Scientist: A tryptophan lies on one strand of this site, just after two glycines. The target is a DUF2188 domain-containing protein from Lysobacter, possibly just one domain of it, and the binder is a nanobody.

Target: MRRVTFYAMQVGDHWEVACSQRGIEPQRHEDRARALAAAQEGAQGLWARERIATAVVVSEDDGGWHQAATYGDLLDF

Starting nanobody: QVQLVESGGGLVQAGASLRLSCAASGSISSDDILVMGWYRQAPGKQRELVAAIISDNGQTNYADSVKGRFTISRDRAKNMVYLQMNSLKPEDTAVYYCNFFYIGGGELIQSWGQGTQVTVSS

The two are predicted to dock like this:
Amino acid sequence: MRRVTFYAMQVGDHWEVACSQRGIEPQRHEDRARALAAAQEGAQGLWARERIATAVVVSEDDGGWHQAATYGDLLDF
Amino acid sequence: QVQLVESGGGLVQAGASLRLSCAASGSISSDDILVMGWYRQAPGKQRELVAAIISDNGQTNYADSVKGRFTISRDRAKNMVYLQMNSLKPEDTAVYYCNFFYIGGGELIQSWGQGTQVTVSS
């Protein structure tokens, strides 16, 4: 089973947090730190409440993405 | 290991359109792809995001400079990502790279293409 992933990404002059689960609207945040904190809270909370393994990934200014956190018991991603 | 090959670049006049394609080679499930994106780099400048699409939910993100003119799309069955570029401007001149962010061997991996040149003359 694959982790439910929270994406912290820059959109223009603000940041958004999106989730891989369908039907969840992106949440707007004014900066990277707030977006990342919200993504981590969401990911950790989903694990704590539902025992669904999660991850947080964050976009980079000049290319790509990186893994910021994982929560849960999965051995692999 | 995924290798990415871009195509569709070229020399066009301002106002024209181009469609870029990126094909993934190698064995990868579409379910393992997290994000696909297009980036560009002009000479002497940093590489910048042009557009990205989250594979699981289809959400897109665009650089402000291309909103309304460029459209990212994907074909999940073929593991392909596309960039439709309309109303091209000389400022869009750059090498365009695709990027896949995906799960390989239980780890998150990024792969970059070799790039395709887009040149827009005035």
């Amino acid at each position: 089973m694959r982790r439910v992933t929270f994406y912290a990404m820059q959109v223009g002059d603000h940041w958004e947090v999106a989730c891989s689960q369908r039907g969840i609207e992106p949440q707007r945040h004014e900066d990277r730190a707030r977006a990342l904190a919200a993504a981590q809270e969401g990911a950790q909370g989903l694990w704590a409440r539902e025992r669904i393994a999660t991850a947080v990934v964050v976009s980079e200014d000049d290319g790509g993405w990186h893994q910021a956190a994982t929560y849960g018991d999965l051995l692999d991603f | 290991q995924v290798q990415l090959v871009e195509s569709g670049g070229g020399l066009v006049q301002a106002g024209a359109s181009l469609r870029l394609s990126c094909a993934a080679s190698g064995s990868i499930s579409s379910d393992d792809i997290l994000v696909m994106g297009w980036y560009r780099q002009a000479p002497g400048k940093q590489r910048e995001l042009v557009a990205a699409i989250i594979s699981d939910n289809g959400q897109t993100n665009y650089a402000d400079s291309v909103k309304g003119r460029f459209t990212i799309s994907r074909d999940r069955a073929k593991n392909m990502v596309y960039l439709q570029m309309n109303s091209l401007k000389p400022e869009d001149t750059a090498v365009y790279y695709c990027n896949f962010f995906y799960i390989g061997g239980g780890e998150l991996i990024q792969s970059w293409g070799q790039g395709t040149q887009v040149t827009v003359s005035s």

How do they meet?

Colleague: All structures and binding effects here are computed, not measured. Numbering runs sequentially along each chain, without an antibody scheme. The nanobody's CDR1 and CDR3 flank that tryptophan, W65, and reach the target's R2 and F77. CDR2 meets the target's C19 and S20, while the framework covers its D62 to G64 stretch.

Scientist: What do L34I in CDR1 and L108Y in CDR3 do together?

Colleague: Computed binding falls sharply. Both leucines touch the target's F77, whereas I34 contacts its R2 and Y7, and Y108 its V57 and Q67. The binder's I103 and G106 also lose F77. The new shapes may unsettle that corner, but neither mutation can be blamed separately.

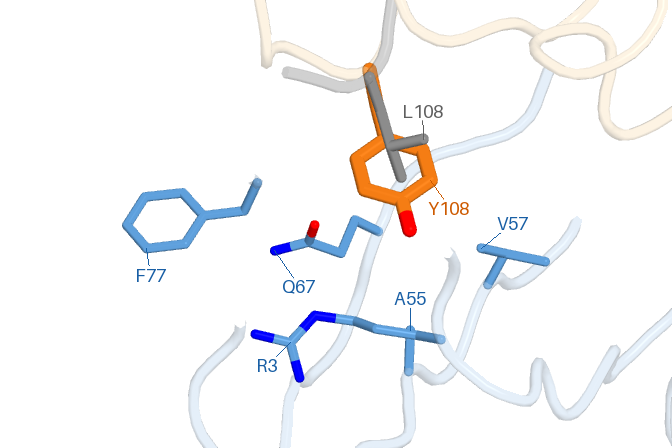
L108Y near target R3, A55, V57, Q67 and F77, with the old side chain gray, the new one orange and target residues blue. Only one of the repeated predictions is pictured each time, with dashes for its possible hydrogen bonds; the text counts only contacts that most of the models share.

Scientist: What about N57S in CDR2?

Colleague: It underperforms the starting design in silico. Asparagine hydrogen-bonds to the backbone of the target's C19. Here the shorter serine rests against target S20 and R22 without that bond, which may explain the loss.

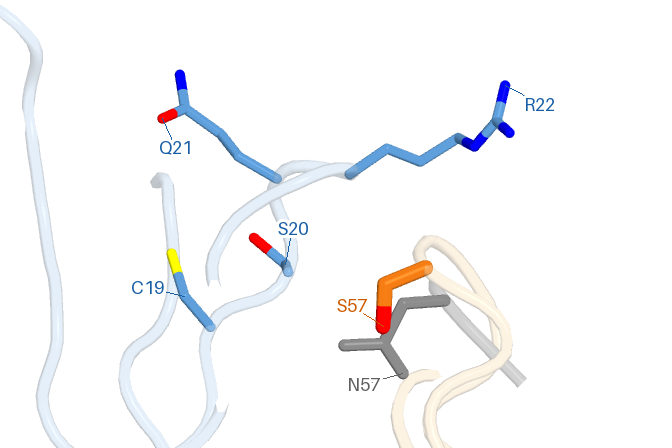
N57S beside target C19, S20, Q21 and R22.

Scientist: And F101N in CDR3?

Colleague: It is predicted to be deleterious. Phenylalanine lies against the target's V57 and W65. Asparagine keeps W65 and hydrogen-bonds to the target backbone there and at G63, but leaves V57. Those bonds apparently don't repay the lost hydrophobic surface, and the binder's R47 also loses its bond to target D62.

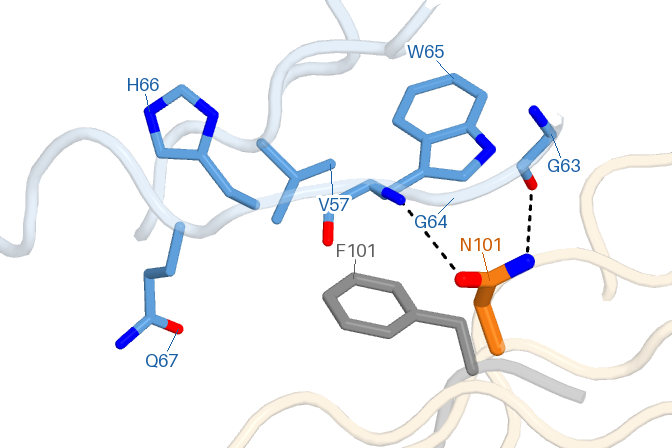
F101N with target V57 and G63 through Q67.

Scientist: Suppose CDR3 takes I103L and L108I.

Colleague: Predicted binding is greatly reduced. Originally I103 touches the target's R2 and F77, and L108 its Q67 and F77. The mutant has no reliable predicted placement. Both swaps only move a branch point, so shape presumably matters at one or both positions.

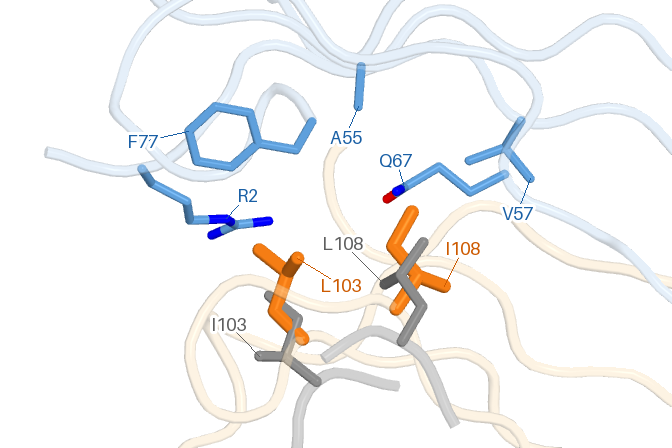
I103L and L108I near target R2, A55, V57, Q67 and F77.

Scientist: How does F101L fare?

Colleague: It outperforms the starting design in silico and becomes the current lead. Leucine gives up the target's V57 but stays against W65. A smaller hydrophobic side chain may fit more comfortably beside that large ring.

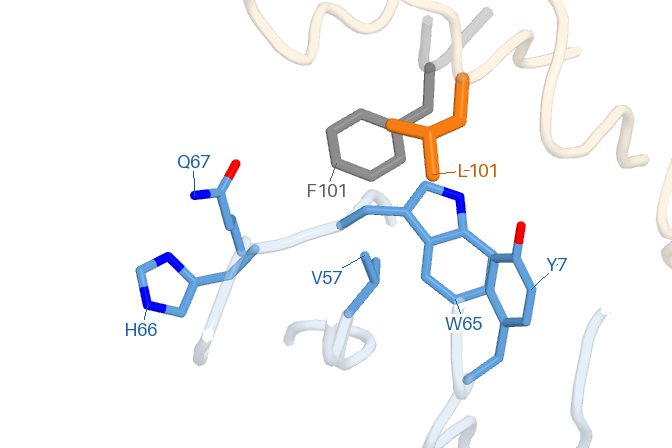
F101L with target Y7, V57, W65, H66 and Q67.

Scientist: What happens when D31L is added in CDR1?

Colleague: It is predicted to be neutral and isn't kept. Either residue hydrogen-bonds to the target's R2 through its own backbone, which is probably why removing the charge matters little.

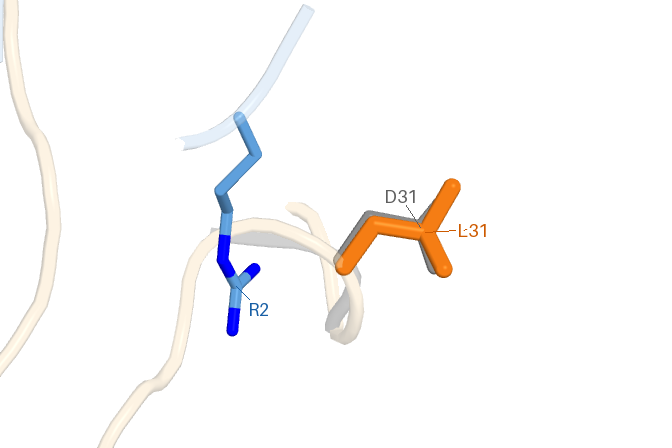
D31L beside target R2.

Scientist: And L34Q?

Colleague: Computed binding drops far below the current lead's. Leucine contacts the target's R2 and F77, while glutamine instead hydrogen-bonds to its T5. The binder's I103, G106 and L108 all lose F77 too, suggesting that leucine helps hold a hydrophobic cluster together in this design.

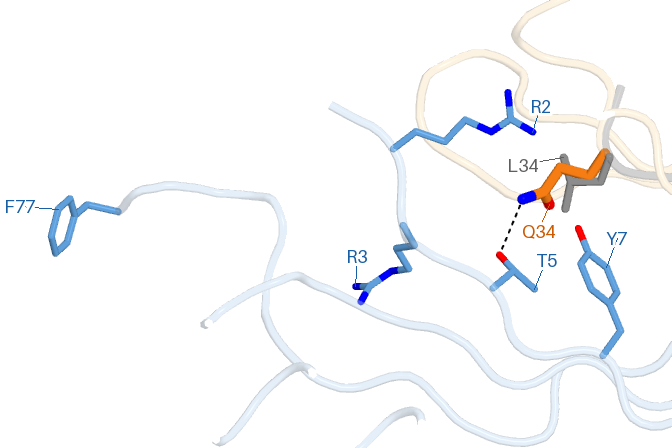
L34Q with target R2, R3, T5, Y7 and F77.

Scientist: What about L34V with N61G in CDR2?

Colleague: The pair is predicted to be strongly deleterious. In the current lead, L34 touches target R2 and F77, while N61 touches target M9 and hydrogen-bonds to E16. Both mutations remove side-chain atoms, but the mutant's position is too uncertain to show which loss matters.

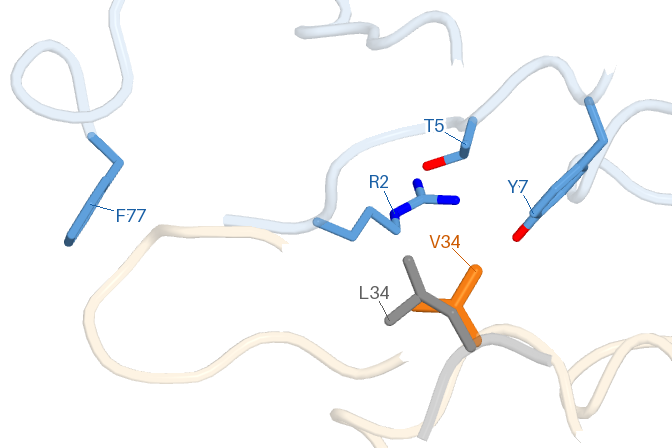
L34V near target R2, T5, Y7 and F77.

Scientist: How does N57Y compare?

Colleague: Predicted binding is reduced. Tyrosine spreads over the target's S20, Q21 and R22 but forfeits asparagine's hydrogen bonds to the C19 and S20 backbone. The binder's Q59 also leaves target P26. Broader coverage seems a poor substitute for polar anchoring.

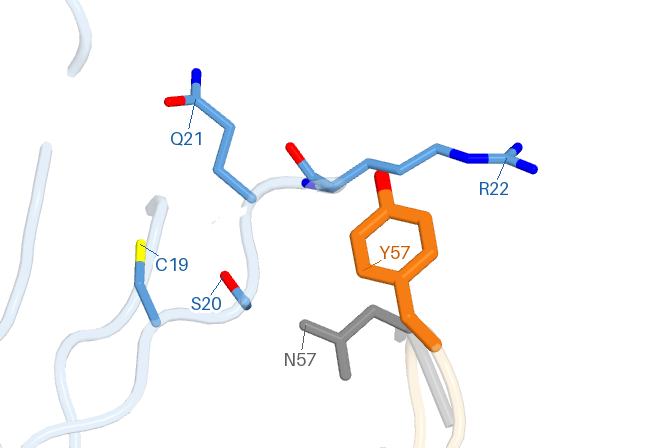
N57Y beside target C19, S20, Q21 and R22.

Scientist: And L101M?

Colleague: It underperforms badly in silico. Leucine sits against the target's W65, but methionine yields no dependable arrangement of the complex. Hydrophobicity alone seems insufficient, and leucine's compact, branched shape may be what suits this spot.

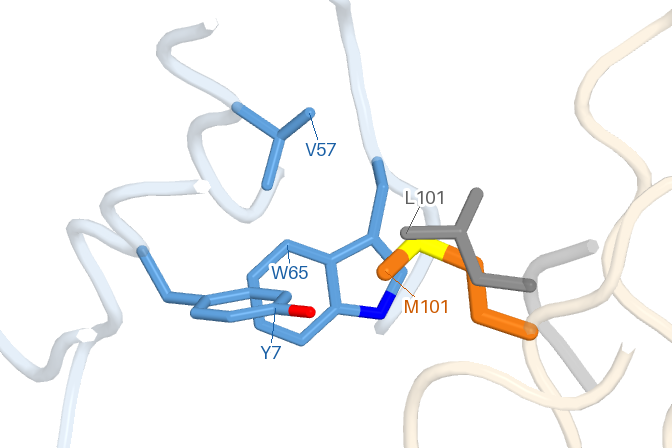
L101M near target Y7, V57 and W65.

Scientist: What do G106N and L108V do in CDR3?

Colleague: Computed binding goes down steeply. Glycine's backbone hydrogen-bonds to that of target F77, whereas asparagine makes no lasting contact. Valine loses leucine's contact with F77 and only grazes target Q67. Lost glycine flexibility, shorter reach or both could be responsible.

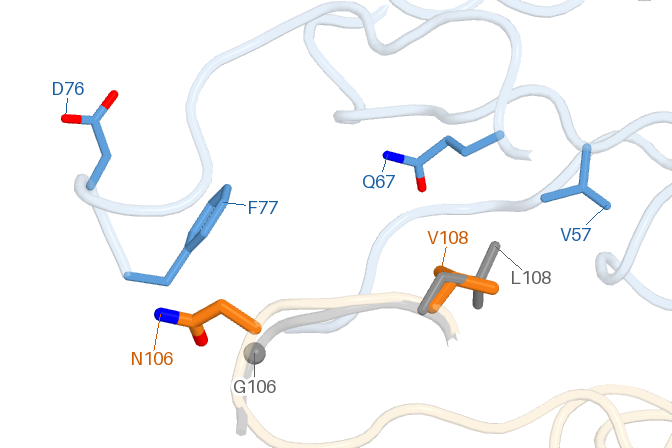
G106N and L108V with target V57, Q67, D76 and F77.

Scientist: What about Q110T, also in CDR3?

Colleague: Predicted binding is improved, so the current lead now carries F101L and Q110T. Threonine keeps the target's G64 but gives up glutamine's contact and backbone bond with W65. The binder's I54 gains target A18, and its N61 rests against target E16, while its L34, I103 and G106 lose F77. The nanobody may settle better on its CDR2 side, though the contacts don't fully explain the gain. F77 evidently isn't indispensable.

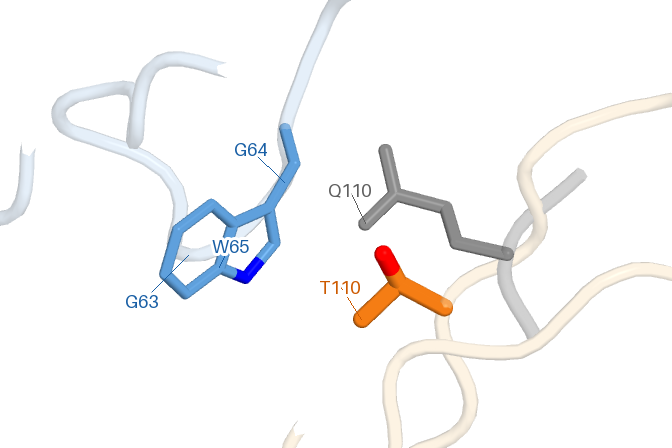
Q110T beside target G63, G64 and W65.

Scientist: How does N57D do on that background?

Colleague: It is predicted to be deleterious. Aspartate only brushes the target's C19 and R22, losing asparagine's bond to the C19 backbone, and the binder's I54 leaves target A18. Aspartate's side chain cannot donate a hydrogen bond as an amide can, which is a plausible cause.

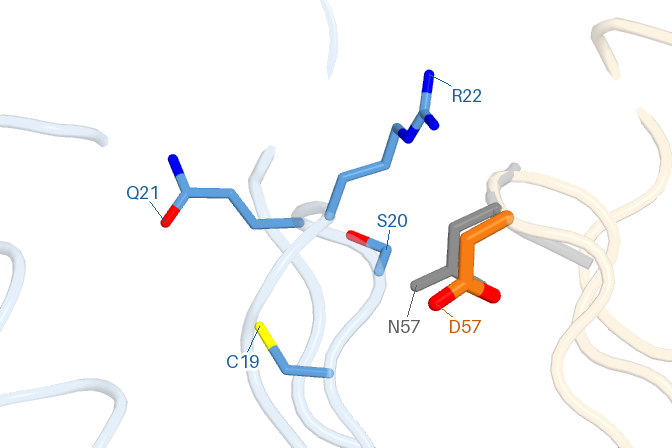
N57D beside target C19, S20, Q21 and R22.

Scientist: And I109V in CDR3?

Colleague: Predicted binding is essentially unchanged, and the current lead stays. Neither side chain steadily contacts the target, so trimming a carbon probably has little to disturb.

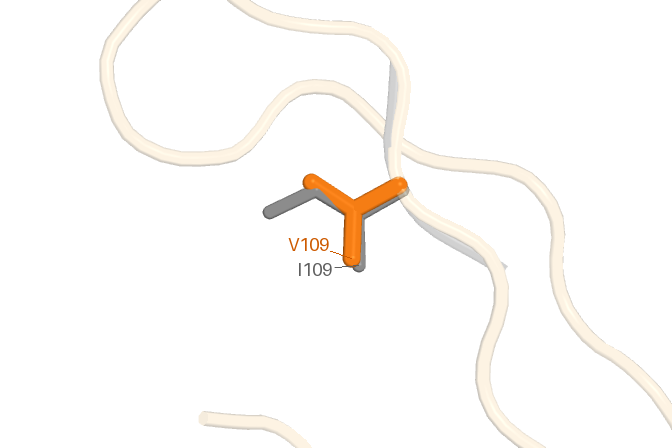
I109V, with no target residue close enough to be drawn.

Scientist: What does V35K do in CDR1?

Colleague: Computed binding plunges. Lysine touches the target's Y7 and W65 just as valine does, but placing a long, charged side chain among those rings is probably costly. The binder's Y39 also loses target G63, and its K67 comes near the like-charged target R28.

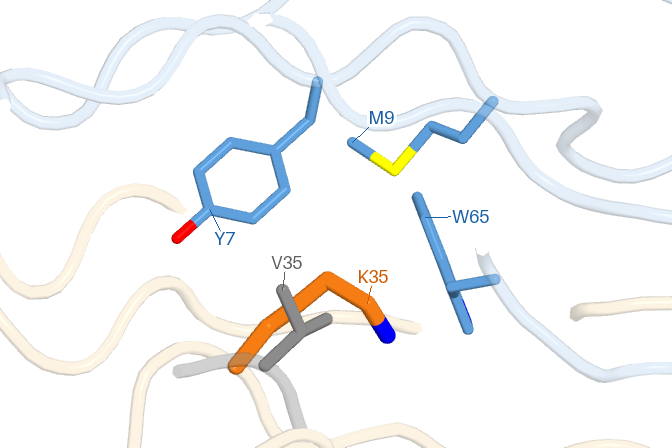
V35K with target Y7, M9 and W65.

Scientist: Suppose N57L is combined with T110S.

Colleague: That mutant underperforms the current lead by a wide margin in silico. Leucine keeps target S20 but loses the C19 bond, and serine leaves target G64 and scarcely reaches W65. The binder's framework L49 also loses target V11 and G12. Either mutation could contribute.

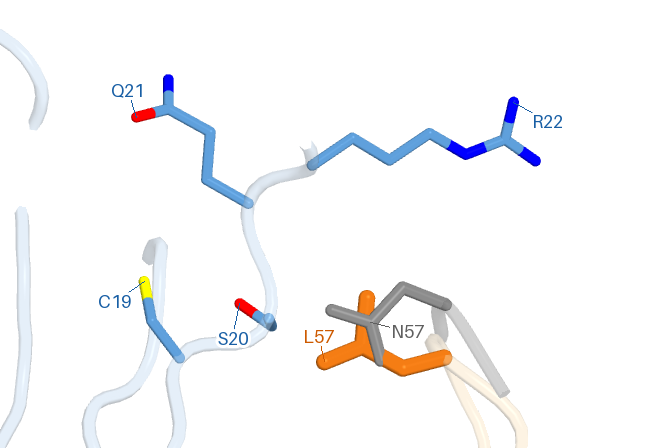
N57L beside target C19, S20, Q21 and R22.

Scientist: And L101Y?

Colleague: Predicted binding is much reduced. Tyrosine keeps the target's W65 and adds V57, but the binder's L108 loses V57, and its K67 approaches target R28. As with phenylalanine, a ring may be too bulky here, even though it touches more of the target.

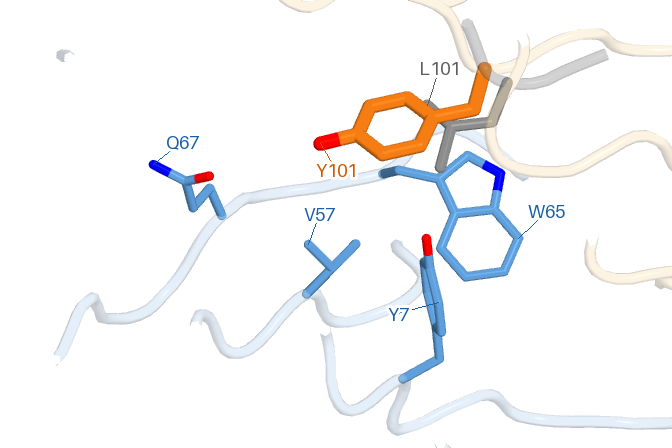
L101Y with target Y7, V57, W65 and Q67.

Scientist: What about D56E with N57S in CDR2?

Colleague: Together they are predicted to be beneficial and become the current lead. Glutamate touches target S20 as aspartate does. This time serine keeps the hydrogen bond to the target's C19 backbone, stays against S20 and adds R22. The binder's Q59 also bonds to C19, and its L49 gains target M9, although its R74 nears the like-charged R22. N57S alone underperforms in silico on the starting design, so context seems to matter, but nothing isolates D56E.

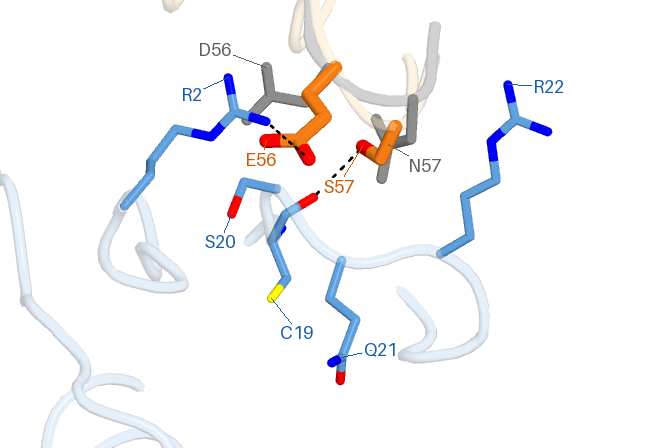
D56E and N57S with target R2, C19, S20, Q21 and R22.

Scientist: Which design comes out best overall?

Colleague: That one, carrying D56E, N57S, F101L and Q110T. Its computed binding is far better than the starting design's, and its interface is predicted with confidence.

Final nanobody: QVQLVESGGGLVQAGASLRLSCAASGSISSDDILVMGWYRQAPGKQRELVAAIISESGQTNYADSVKGRFTISRDRAKNMVYLQMNSLKPEDTAVYYCNFLYIGGGELITSWGQGTQVTVSS

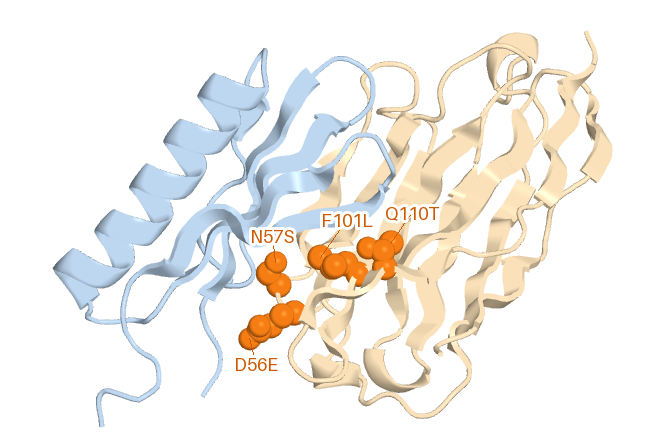
The whole final complex, with the target pale blue, the binder pale orange and side chains that differ from the start as orange spheres.

Scientist: So what does this target want from a binder?

Colleague: The predictions favor compact hydrophobic side chains around the target's Y7 and W65, supplied by the binder's V35 and L101. They also favor keeping leucine at binder positions 34 and 108, which end up against target Y7 and the V57, H66 and Q67 patch, respectively. Threonine suits binder position 110, beside target G64.

At the target's C19, they favor a small, uncharged hydrogen-bond partner at binder position 57: asparagine, or serine in the company of E56. The binder's Q59 and N61 add bonds to target I24 and E16. Its framework contributes too, with L49 against target M9 and V11, Y39 and W112 over target G63, R47 bonded to the target's D62 backbone, and D64 in a salt bridge with target R28.

Binder positions 31 and 109 tolerate the changes tried. The predictions argue against lysine at 35, glutamine at 34, rings, methionine or asparagine at 101, and replacements at 57 that give up the bond to the target's backbone.